The target is an ArsR-type helix-turn-helix domain-containing protein from the Desulfurococcaceae. Its site spans helices and adjoining loops, where basic and polar side chains accompany a small hydrophobic patch.

The target sequence is: MSRREIDDVLLSKARVKILKKLLSKGEMNISQIIDETRLNYNTVVKHLEYLTNAGLVEELRLGRARVFRPNWLNPKVRVLEALLNELSLLEEGV

The starting binder is an antibody Fv: VH: EVQLVESGGGLVQPGGSLRLSCAASGFTLDDSYVSWVRQAPGKGLEWVASILTDDGDTDYADSVKGRFTISADTSKNTAYLQMNSLRAEDTAVYYCARNTEDSPTPGLWGQGTLVTVSS VL: DIQMTQSPSSLSASVGDRVTITCRASQDILNLLAWYQQKPGKAPKLLIYSASKLQSGVPSRFSGSGSGTDFTLTISSLQPEDFATYYCQQGTDGDYTFGQGTKVEIK

The two are predicted to dock like this:
Amino acid sequence: MSRREIDDVLLSKARVKILKKLLSKGEMNISQIIDETRLNYNTVVKHLEYLTNAGLVEELRLGRARVFRPNWLNPKVRVLEALLNELSLLEEGV
Amino acid sequence: EVQLVESGGGLVQPGGSLRLSCAASGFTLDDSYVSWVRQAPGKGLEWVASILTDDGDTDYADSVKGRFTISADTSKNTAYLQMNSLRAEDTAVYYCARNTEDSPTPGLWGQGTLVTVSS
Amino acid sequence: DIQMTQSPSSLSASVGDRVTITCRASQDILNLLAWYQQKPGKAPKLLIYSASKLQSGVPSRFSGSGSGTDFTLTISSLQPEDFATYYCQQGTDGDYTFGQGTKVEIK
């Protein structure tokens, strides 16, 4: 992922909210993501598609359920996790 | 007291344009969903459009896509609905609403503004 | 597009009656179902969100149940102020649609 691709991931507050929840909770279905982020269904689905196409999130079909999780095989996911954790700690200190 | 107030409704010819405003008071429209919902005389409720104010993410009903534009100016604490190419079937009371804090569900509603599209 | 069908379209009832209104979605909408009350000349008022959760300030005689495609609003003991039109609303993929409404009238 180029530097511009990383910047594009972080341009949406809604997308970052979703990514942060997935990084902290692991696997989540769409109802859990809506409940945790308070984002509308269309917003959640749109950004999950973006994150999946970017290779940062993967979708699992477990029967009829759609379940999402971070793509830990992508090394950029660990970099993003580390960055977002550090920024969260700095926000609490402020 | 927390409220939304719509304005900008009125009488307009078919093919004309109007801009509706939804002014918030008692809270800020940051990181908020605002929706427009309309109701034709004697009819039910019809969702029109939604915006996530800080993100700028928008959604539209098929009946208004390409004709209506929802926007927000958080510095003015106001959301807008630009309505172009108006048709007689767009005649309705237009409500704006904000999602509750507990769920992605419209919970705070304005009183509505009447738009009449007639020759 | 998701179709939301309410039943009945109207009903007549007396104060104290138990009233049940149903809403059926044409496809699975999870628990993303809200119920609204609307009186003539007024904006809708949110009663129930997430299928079963009572909005703050709404009397406990209102309750919601269901998930997936079939949902119910129940008024356990109808009061004079409850004569109104009731709408269900889904907030899922592609469409934010309301049911056609159920008018509750005094018998």
């Amino acid at each position: 992922m180029s530097r511009r691709e990383i910047d594009d991931v972080l341009l949406s507050k809604a997308r970052v909210k979703i990514l942060k929840k997935l990084l902290s909770k692991g696997e989540m279905n769409i109802s859990q993501i809506i409940d945790e982020t308070r984002l509308n269904y269309n917003t959640v689905v749109k950004h999950l598609e973006y994150l999946t196409n970017a290779g940062l999130v993967e979708e699992l079909r477990l029967g009829r359920a759609r379940v999402f999780r971070p793509n830990w095989l992508n090394p950029k996911v660990r970099v993003l996790e580390a960055l977002l954790n550090e920024l969260s700690l700095l926000e609490e200190g402020v | 007291e927390v409220q939304l107030v719509e304005s900008g409704g009125g009488l307009v010819q078919p093919g004309g344009s109007l801009r509706l405003s939804c002014a918030a008071s008692g809270f800020t429209l940051d990181d908020s969903y605002v929706s427009w919902v309309r109701q034709a005389p004697g009819k039910g409720l019809e969702w029109v459009a939604s915006i996530l104010t800080d993100d700028g993410d928008t959604d539209y009903a098929d009946s208004v896509k390409g004709r209506f534009t929802i926007s927000a100016d958080t510095s003015k604490n106001t959301a807008y609905l630009q309505m172009n190419s108006l048709r007689a079937e767009d005649t309705a009371v237009y409500y704006c609403a904000r999602n509750t804090e507990d769920s992605p569900t419209p919970g705070l509603w304005g009183q509505g503004t009447l738009v009449t599209v007639s020759s | 597009d998701i179709q939301m069908t309410q039943s009945p379209s109207s009903l007549s009832a007396s104060v104290g009656d138990r009233v049940t209104i149903t809403c059926r979605a044409s496809q699975d909408i999870l628990n993303l179902l809200a119920w609204y009350q609307q009186k003539p000349g007024k904006a809708p008022k949110l009663l129930i969100y997430s299928a079963s959760k009572l909005q703050s300030g709404v009397p406990s005689r209102f309750s919601g149940s269901g998930s997936g495609t079939d949902f119910t609003l129940t008024i356990s003991s109808l009061q004079p102020e409850d004569f109104a039109t009731y709408y269900c609303q889904q907030g899922t993929d592609g469409d934010y649609t309301f049911g056609q409404g159920t008018k509750v009238e005094i018998k």

Binder residues are marked HC (heavy chain) or LC (light chain) and numbered sequentially along each chain; unmarked residues belong to the target. All structures and binding effects described here are computed, and experiments would be needed to confirm them.

In the starting model, HC Y33 and HC P104 lie against target L39 and N40, while LC L32 covers I34 and Y41. Around them, HC D31, HC D54 and HC D57 form salt bridges with K17, K13 and K46, respectively.

The first variant carries L to I at LC position 30 and is predicted to bind more tightly than the starting design. In this CDR-L1 position, leucine only grazes S31, whereas isoleucine also brushes Y41. Elsewhere, HC P104 gains packing against R38 and HC D54 against K13, a hydrogen bond to N40 passes from HC N99 to HC Y33, and HC D102 loses its backbone bond to R38. The branched side chain may therefore act by adjusting how the Fv sits. This variant becomes the running best.

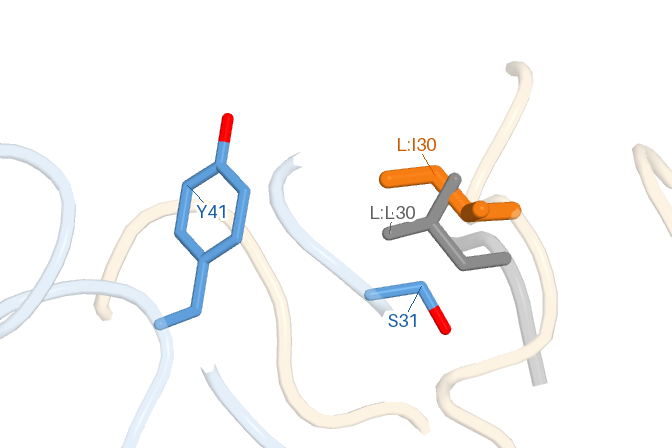
L to I at LC position 30, with the old side chain in gray, the new one in orange, and target S31 and Y41 in blue. The close-ups each come from a single predicted structure, whose polar contacts are dashed; the discussion ignores those that don't recur across predictions.

Under the variant combining Y to K at HC position 33, D to G at HC position 55 and S to Q at HC position 103, interaction is predicted to be strongly disfavoured. In the running best, the tyrosine rests on L39 and N40 and hydrogen bonds to N40 and T43. The aspartate bonds to S12 and the backbone of K13 and A14, and the serine skims R38. The variant cannot be placed reliably, plausibly because two anchors are removed at once.

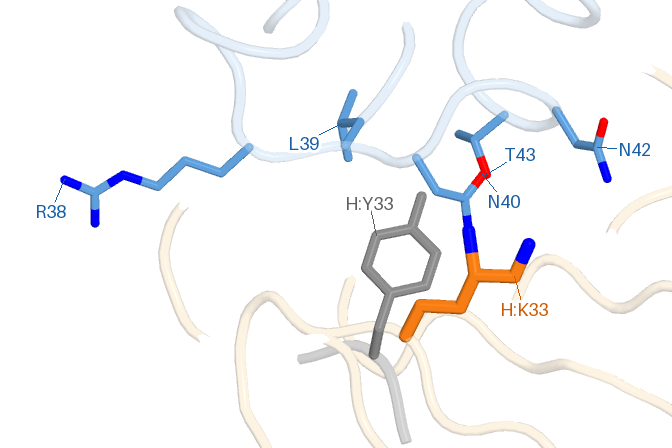
Y to K at HC position 33, with target R38, L39, N40, N42 and T43.

With the running best as the baseline, T to V at HC position 105 sharply lowers predicted affinity. Neither residue keeps a steady contact with the target, but the neighbouring HC P104 loses its packing against R38, L39 and N40. Valine has a methyl in place of threonine's hydroxyl, which suggests that the hydroxyl helps hold CDR-H3 in shape.

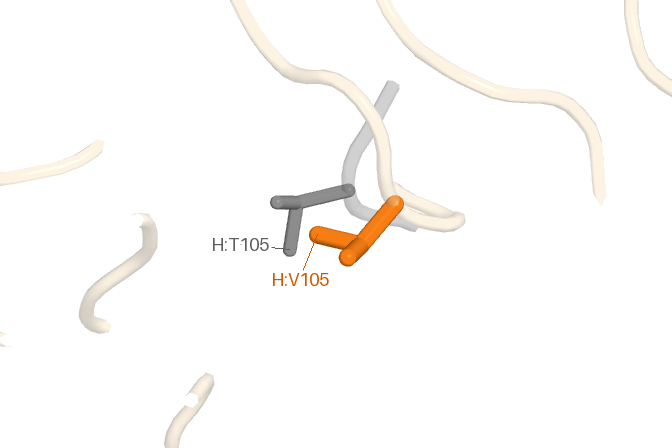
T to V at HC position 105, with no target residue near enough to draw.

With D to R at HC position 102, predicted binding goes down steeply. The CDR-H3 aspartate lightly touches D35 and R38, and the arginine only R38. HC N99 regains its bond to N40, but HC P104 again comes away from R38, L39 and N40. In this background, the cost appears to lie in disturbing the proline's seat.

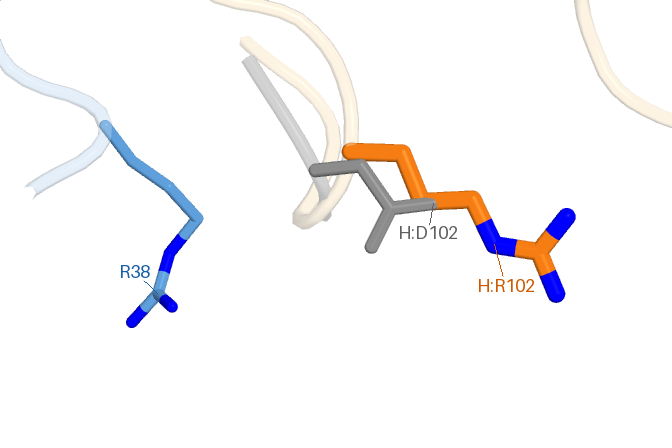
D to R at HC position 102, beside target R38.

The next variant, Y to S at HC position 33, is predicted to be a far looser binder than the running best. No dependable bound arrangement emerges. Serine retains a hydroxyl, but it is probably too short to reproduce this CDR-H1 tyrosine's bonds to N40 and T43, and it has no ring to lay against L39.

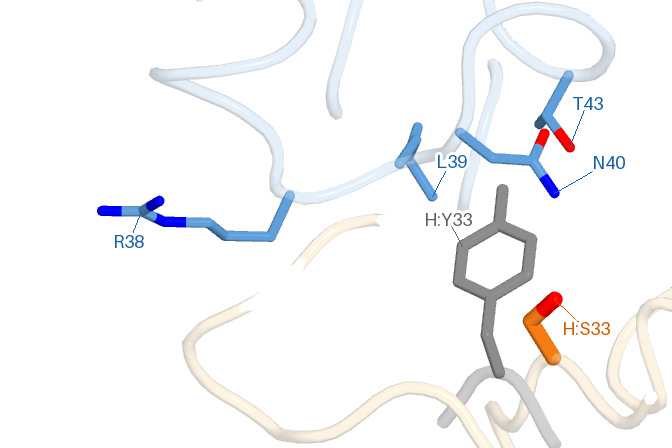
Y to S at HC position 33, with target R38, L39, N40 and T43.

Under the substitution of D to F at LC position 93, the modelled interaction is disfavoured. The CDR-L3 aspartate makes only glancing contact with Y41 and N42, whereas phenylalanine packs against Y41. However, HC D59 loses a hydrogen bond to N42, and one to N40 shifts from HC Y33 to HC N99. The added aromatic contact seems not to repay the loss of the carboxylate.

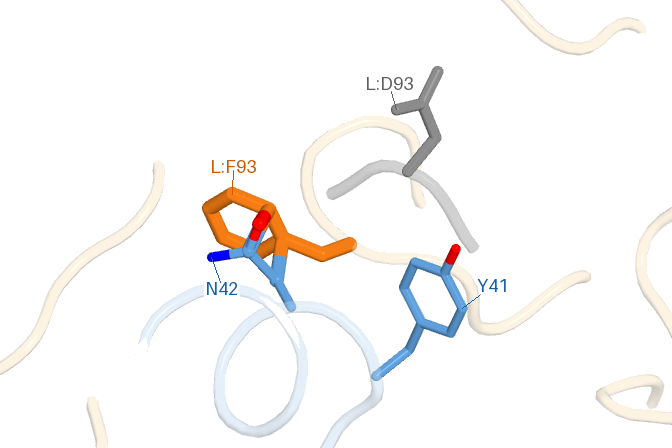
D to F at LC position 93 near target Y41 and N42, with the old binder superimposed on the new pose.

Relative to the running best, combining L to Y at HC position 52, D to N at HC position 102 and Y to N at LC position 96 lowers predicted affinity. HC Y52 turns light contact with L39 and T43 into packing, and HC N102 bonds to R38 through its backbone. LC N96, however, lacks the tyrosine's hydrogen bond to N40, and HC P104 slips from R38 and L39. These losses may outweigh the gains, although no single substitution can be blamed.

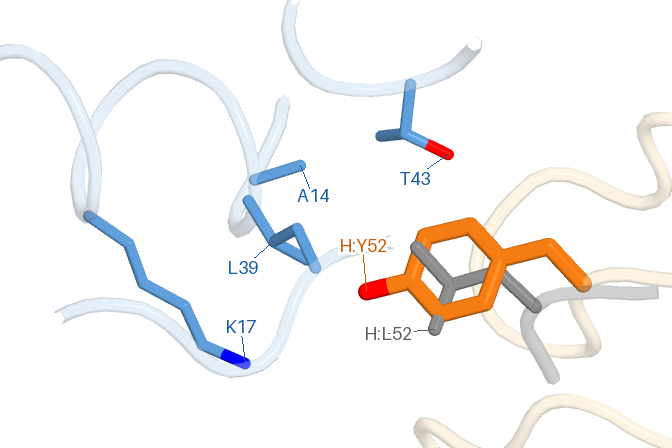
L to Y at HC position 52, with target A14, K17, L39 and T43.

With L to A at LC position 32, computed binding falls markedly. The leucine spans I34 and Y41, and the alanine variant yields no trustworthy model of the complex. A lone methyl group is presumably too small to cover this hydrophobic patch.

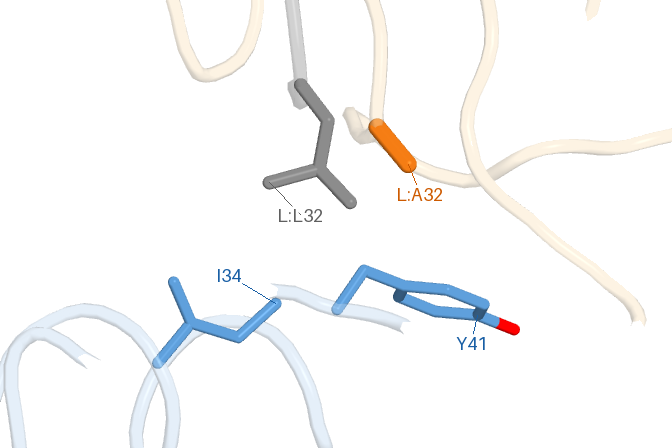
L to A at LC position 32, facing target I34 and Y41.

When D to N at LC position 93 is evaluated, the result is a looser predicted binder than the running best. Asparagine brushes Y41 and N42 just as aspartate does, but HC Y33 and LC Y96 each lose a bond to N40, while HC N99 gains one. Because the two side chains are nearly identical in size, the comparison points to a role for the negative charge.

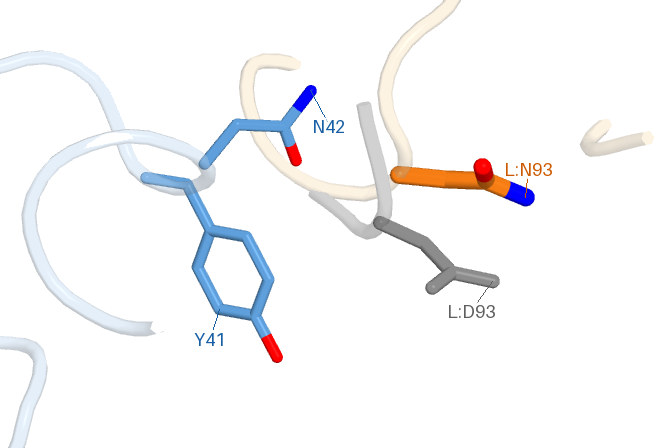
D to N at LC position 93, with target Y41 and N42.

Under the variant with D to S at LC position 93, interaction is expected to be disfavoured. The faint contacts with Y41 and N42 persist, HC D55 gains packing against S12, and HC D57 gains a bond to H47. These contacts do not explain the decline, though a general preference for an acid near this basic site would fit all three replacements.

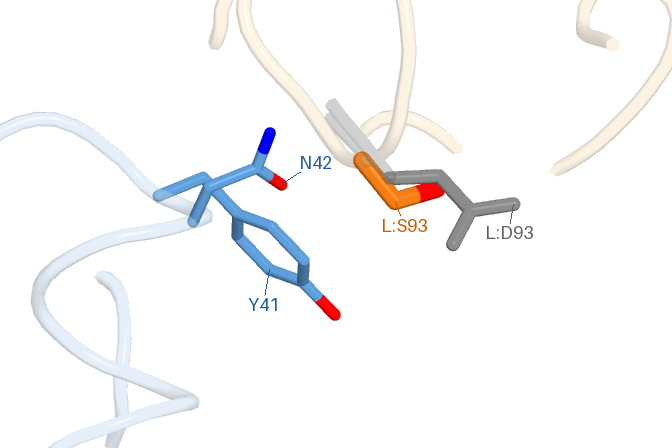
D to S at LC position 93, with target Y41 and N42.

Against the running best, L to M at LC position 32 lowers computed affinity. Methionine keeps the contact with I34 but gives up Y41. The salt bridge from HC D31 to K17 and the packing of HC P104 against R38 also disappear. Hydrophobicity alone thus seems insufficient, and leucine's branched shape may be what lets it meet both target residues.

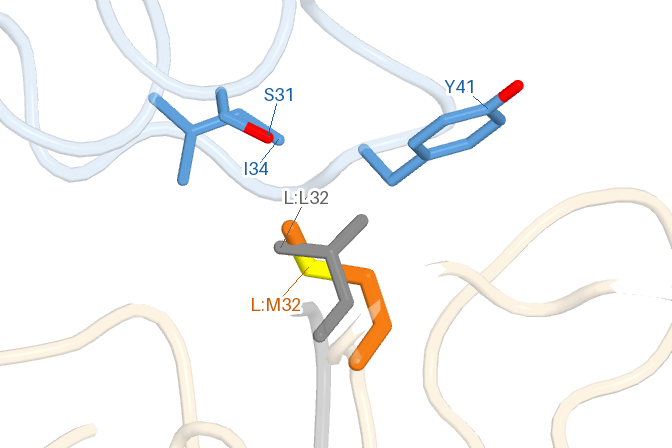
L to M at LC position 32, with target S31, I34 and Y41.

With L to F at HC position 52, D to E at HC position 55 and G to L at LC position 91, predicted binding goes up. In CDR-H2, phenylalanine settles against L39 and T43, which leucine scarcely reaches. The longer glutamate keeps the bond to S12 and trades those to the K13 and A14 backbone for a hydrogen bond to H47 and a salt bridge with K46. LC L91, like the glycine, only grazes Y41. Fuller packing and better charge pairing are both plausible causes, but their shares cannot be separated. All three substitutions enter the running best.

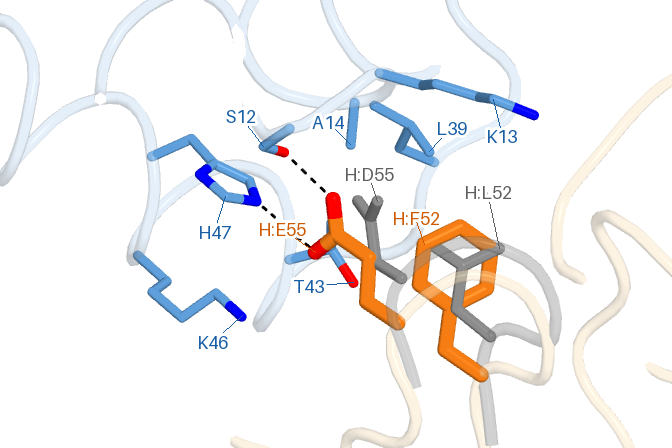
D to E at HC position 55 and L to F at HC position 52, with target residues including S12, L39, T43, K46 and H47.

Evaluated in this new background, T to V at HC position 105 gives a looser predicted binder than the running best. The position still has no stable contact with the target, yet HC P104 loses L39 and N40. The recurrence supports an indirect, structural role for the threonine.

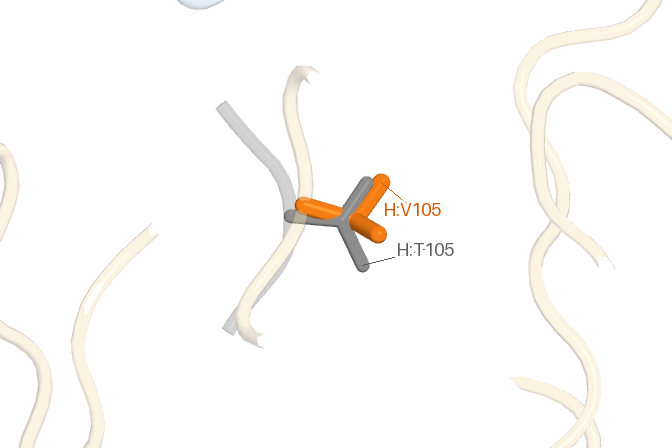
T to V at HC position 105, with no target residue within drawing range.

Under the variant joining S to G at HC position 32, E to D at HC position 55 and D to Y at LC position 93, the modelled interaction is heavily disfavoured. HC position 32 has no lasting target contact in either form. The shorter acid retains S12 but loses K46 and H47, and LC Y93 packs against Y41 while LC L32 loses its hold on that ring. Either disruption could contribute, as could the flexibility of glycine.

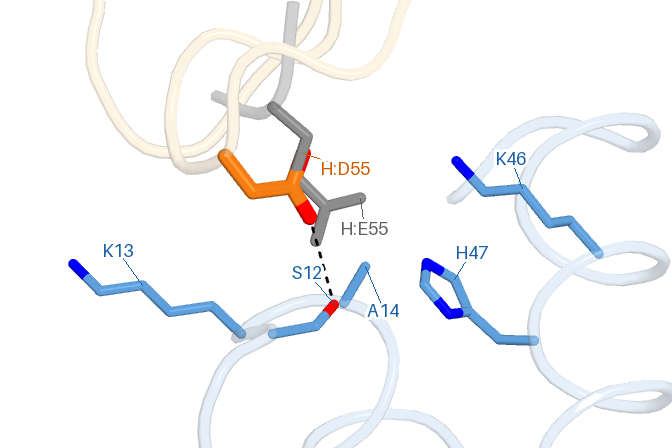
E to D at HC position 55, with target S12, K13, A14, K46 and H47.

Taking the running best as the baseline, E to H at HC position 55 greatly lowers predicted affinity. The complex is too uncertain for new contacts to be assigned. Histidine is largely neutral and cannot replace the salt bridge with K46, and its ring may be poorly shaped to link S12 and H47.

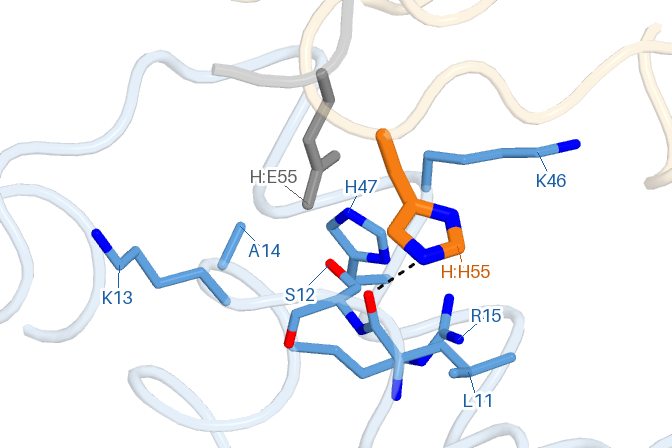
E to H at HC position 55, with target residues including S12, K13, K46 and H47.

When D to R at HC position 102 is made in the current running best, predicted binding rises. The aspartate here forms a salt bridge with R38, which the arginine merely brushes, so the direct contacts do not account for the gain. HC P104 keeps its packing this time, which may explain why the earlier penalty is absent. The arginine is carried forward.

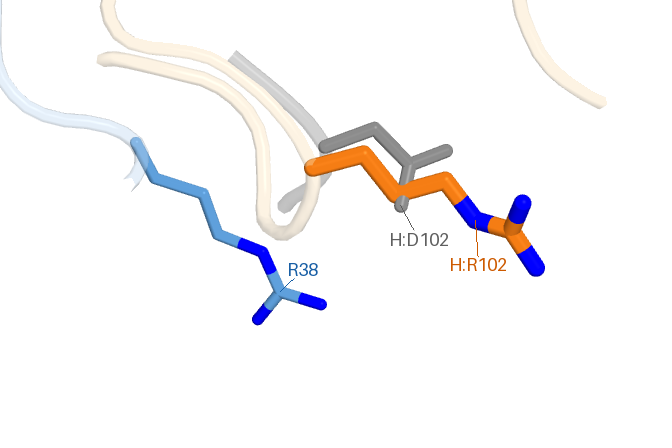
D to R at HC position 102, next to target R38.

The variant carrying E to W at HC position 55, R to H at HC position 102 and D to Q at LC position 93 is predicted to bind far more loosely than the running best. Tryptophan lies against K13 and A14 in place of glutamate's polar links to S12, K46 and H47, and HC F52 loses T43. Histidine skims R38 as arginine does, while glutamine packs more closely against Y41 than aspartate. Removing two acids is a likely cost, although the individual effects are unresolved.

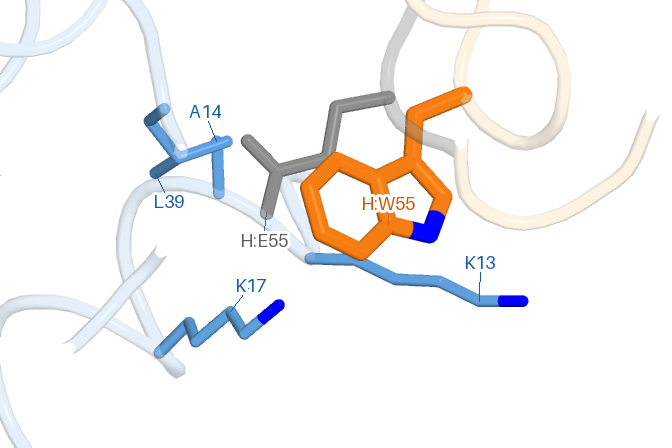
E to W at HC position 55 near target K13, A14, K17 and L39, with the old binder superimposed on the new pose.

Under the substitution of D to E at LC position 28, interaction is predicted to be disfavoured. The CDR-L1 aspartate has no steady target partner, whereas glutamate reaches R64 to form a salt bridge. HC D31 gains bridges to K17 and R38, and LC I30 packs against Y41, but LC N31 loses its hydrogen bond to S31. The contacts do not readily explain the result, though exposed salt bridges often add little in water.

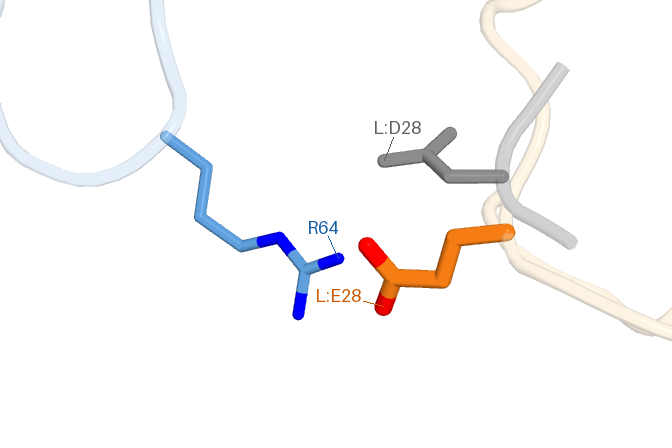
D to E at LC position 28, with target R64.

The best design overall carries LC I30, LC L91, HC F52, HC E55 and HC R102. Its interface is confidently modelled, and it is predicted to bind far better than the starting design.

Its sequence is: VH: EVQLVESGGGLVQPGGSLRLSCAASGFTLDDSYVSWVRQAPGKGLEWVASIFTDEGDTDYADSVKGRFTISADTSKNTAYLQMNSLRAEDTAVYYCARNTERSPTPGLWGQGTLVTVSS VL: DIQMTQSPSSLSASVGDRVTITCRASQDIINLLAWYQQKPGKAPKLLIYSASKLQSGVPSRFSGSGSGTDFTLTISSLQPEDFATYYCQQLTDGDYTFGQGTKVEIK

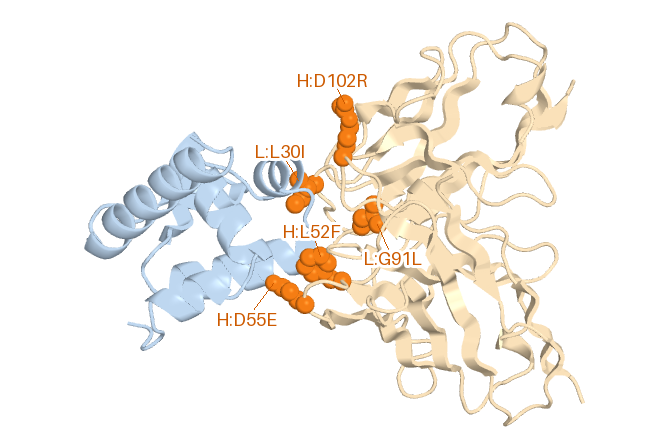
The whole final complex, with the target in pale blue, the binder in pale orange and the side chains that differ from the start as orange spheres.

Taken together, the predictions favour close packing around the target's R38 to N40 loop and the neighbouring helices. This comes from a tyrosine at HC position 33 that both packs and hydrogen bonds, a proline at HC position 104 apparently supported by HC T105, and a leucine at LC position 32 spanning I34 and Y41. HC F52 extends the packing, although its benefit is not isolated, and isoleucine is preferred to leucine at LC position 30. Among polar contacts, the models favour an acid at HC position 55 long enough to reach K46 and H47, and they retain hydrogen bonds from LC Y96 to N40 and from HC D59 to N42.

The predictions argue against shrinking HC Y33 or LC L32, removing the hydroxyl of HC T105, or replacing the acids at HC position 55 and LC position 93 with neutral residues. Arginine at HC position 102 is favoured only in the background where HC P104 stays seated. More generally, preserving the central packing appears to matter more to predicted affinity than adding contacts at the rim.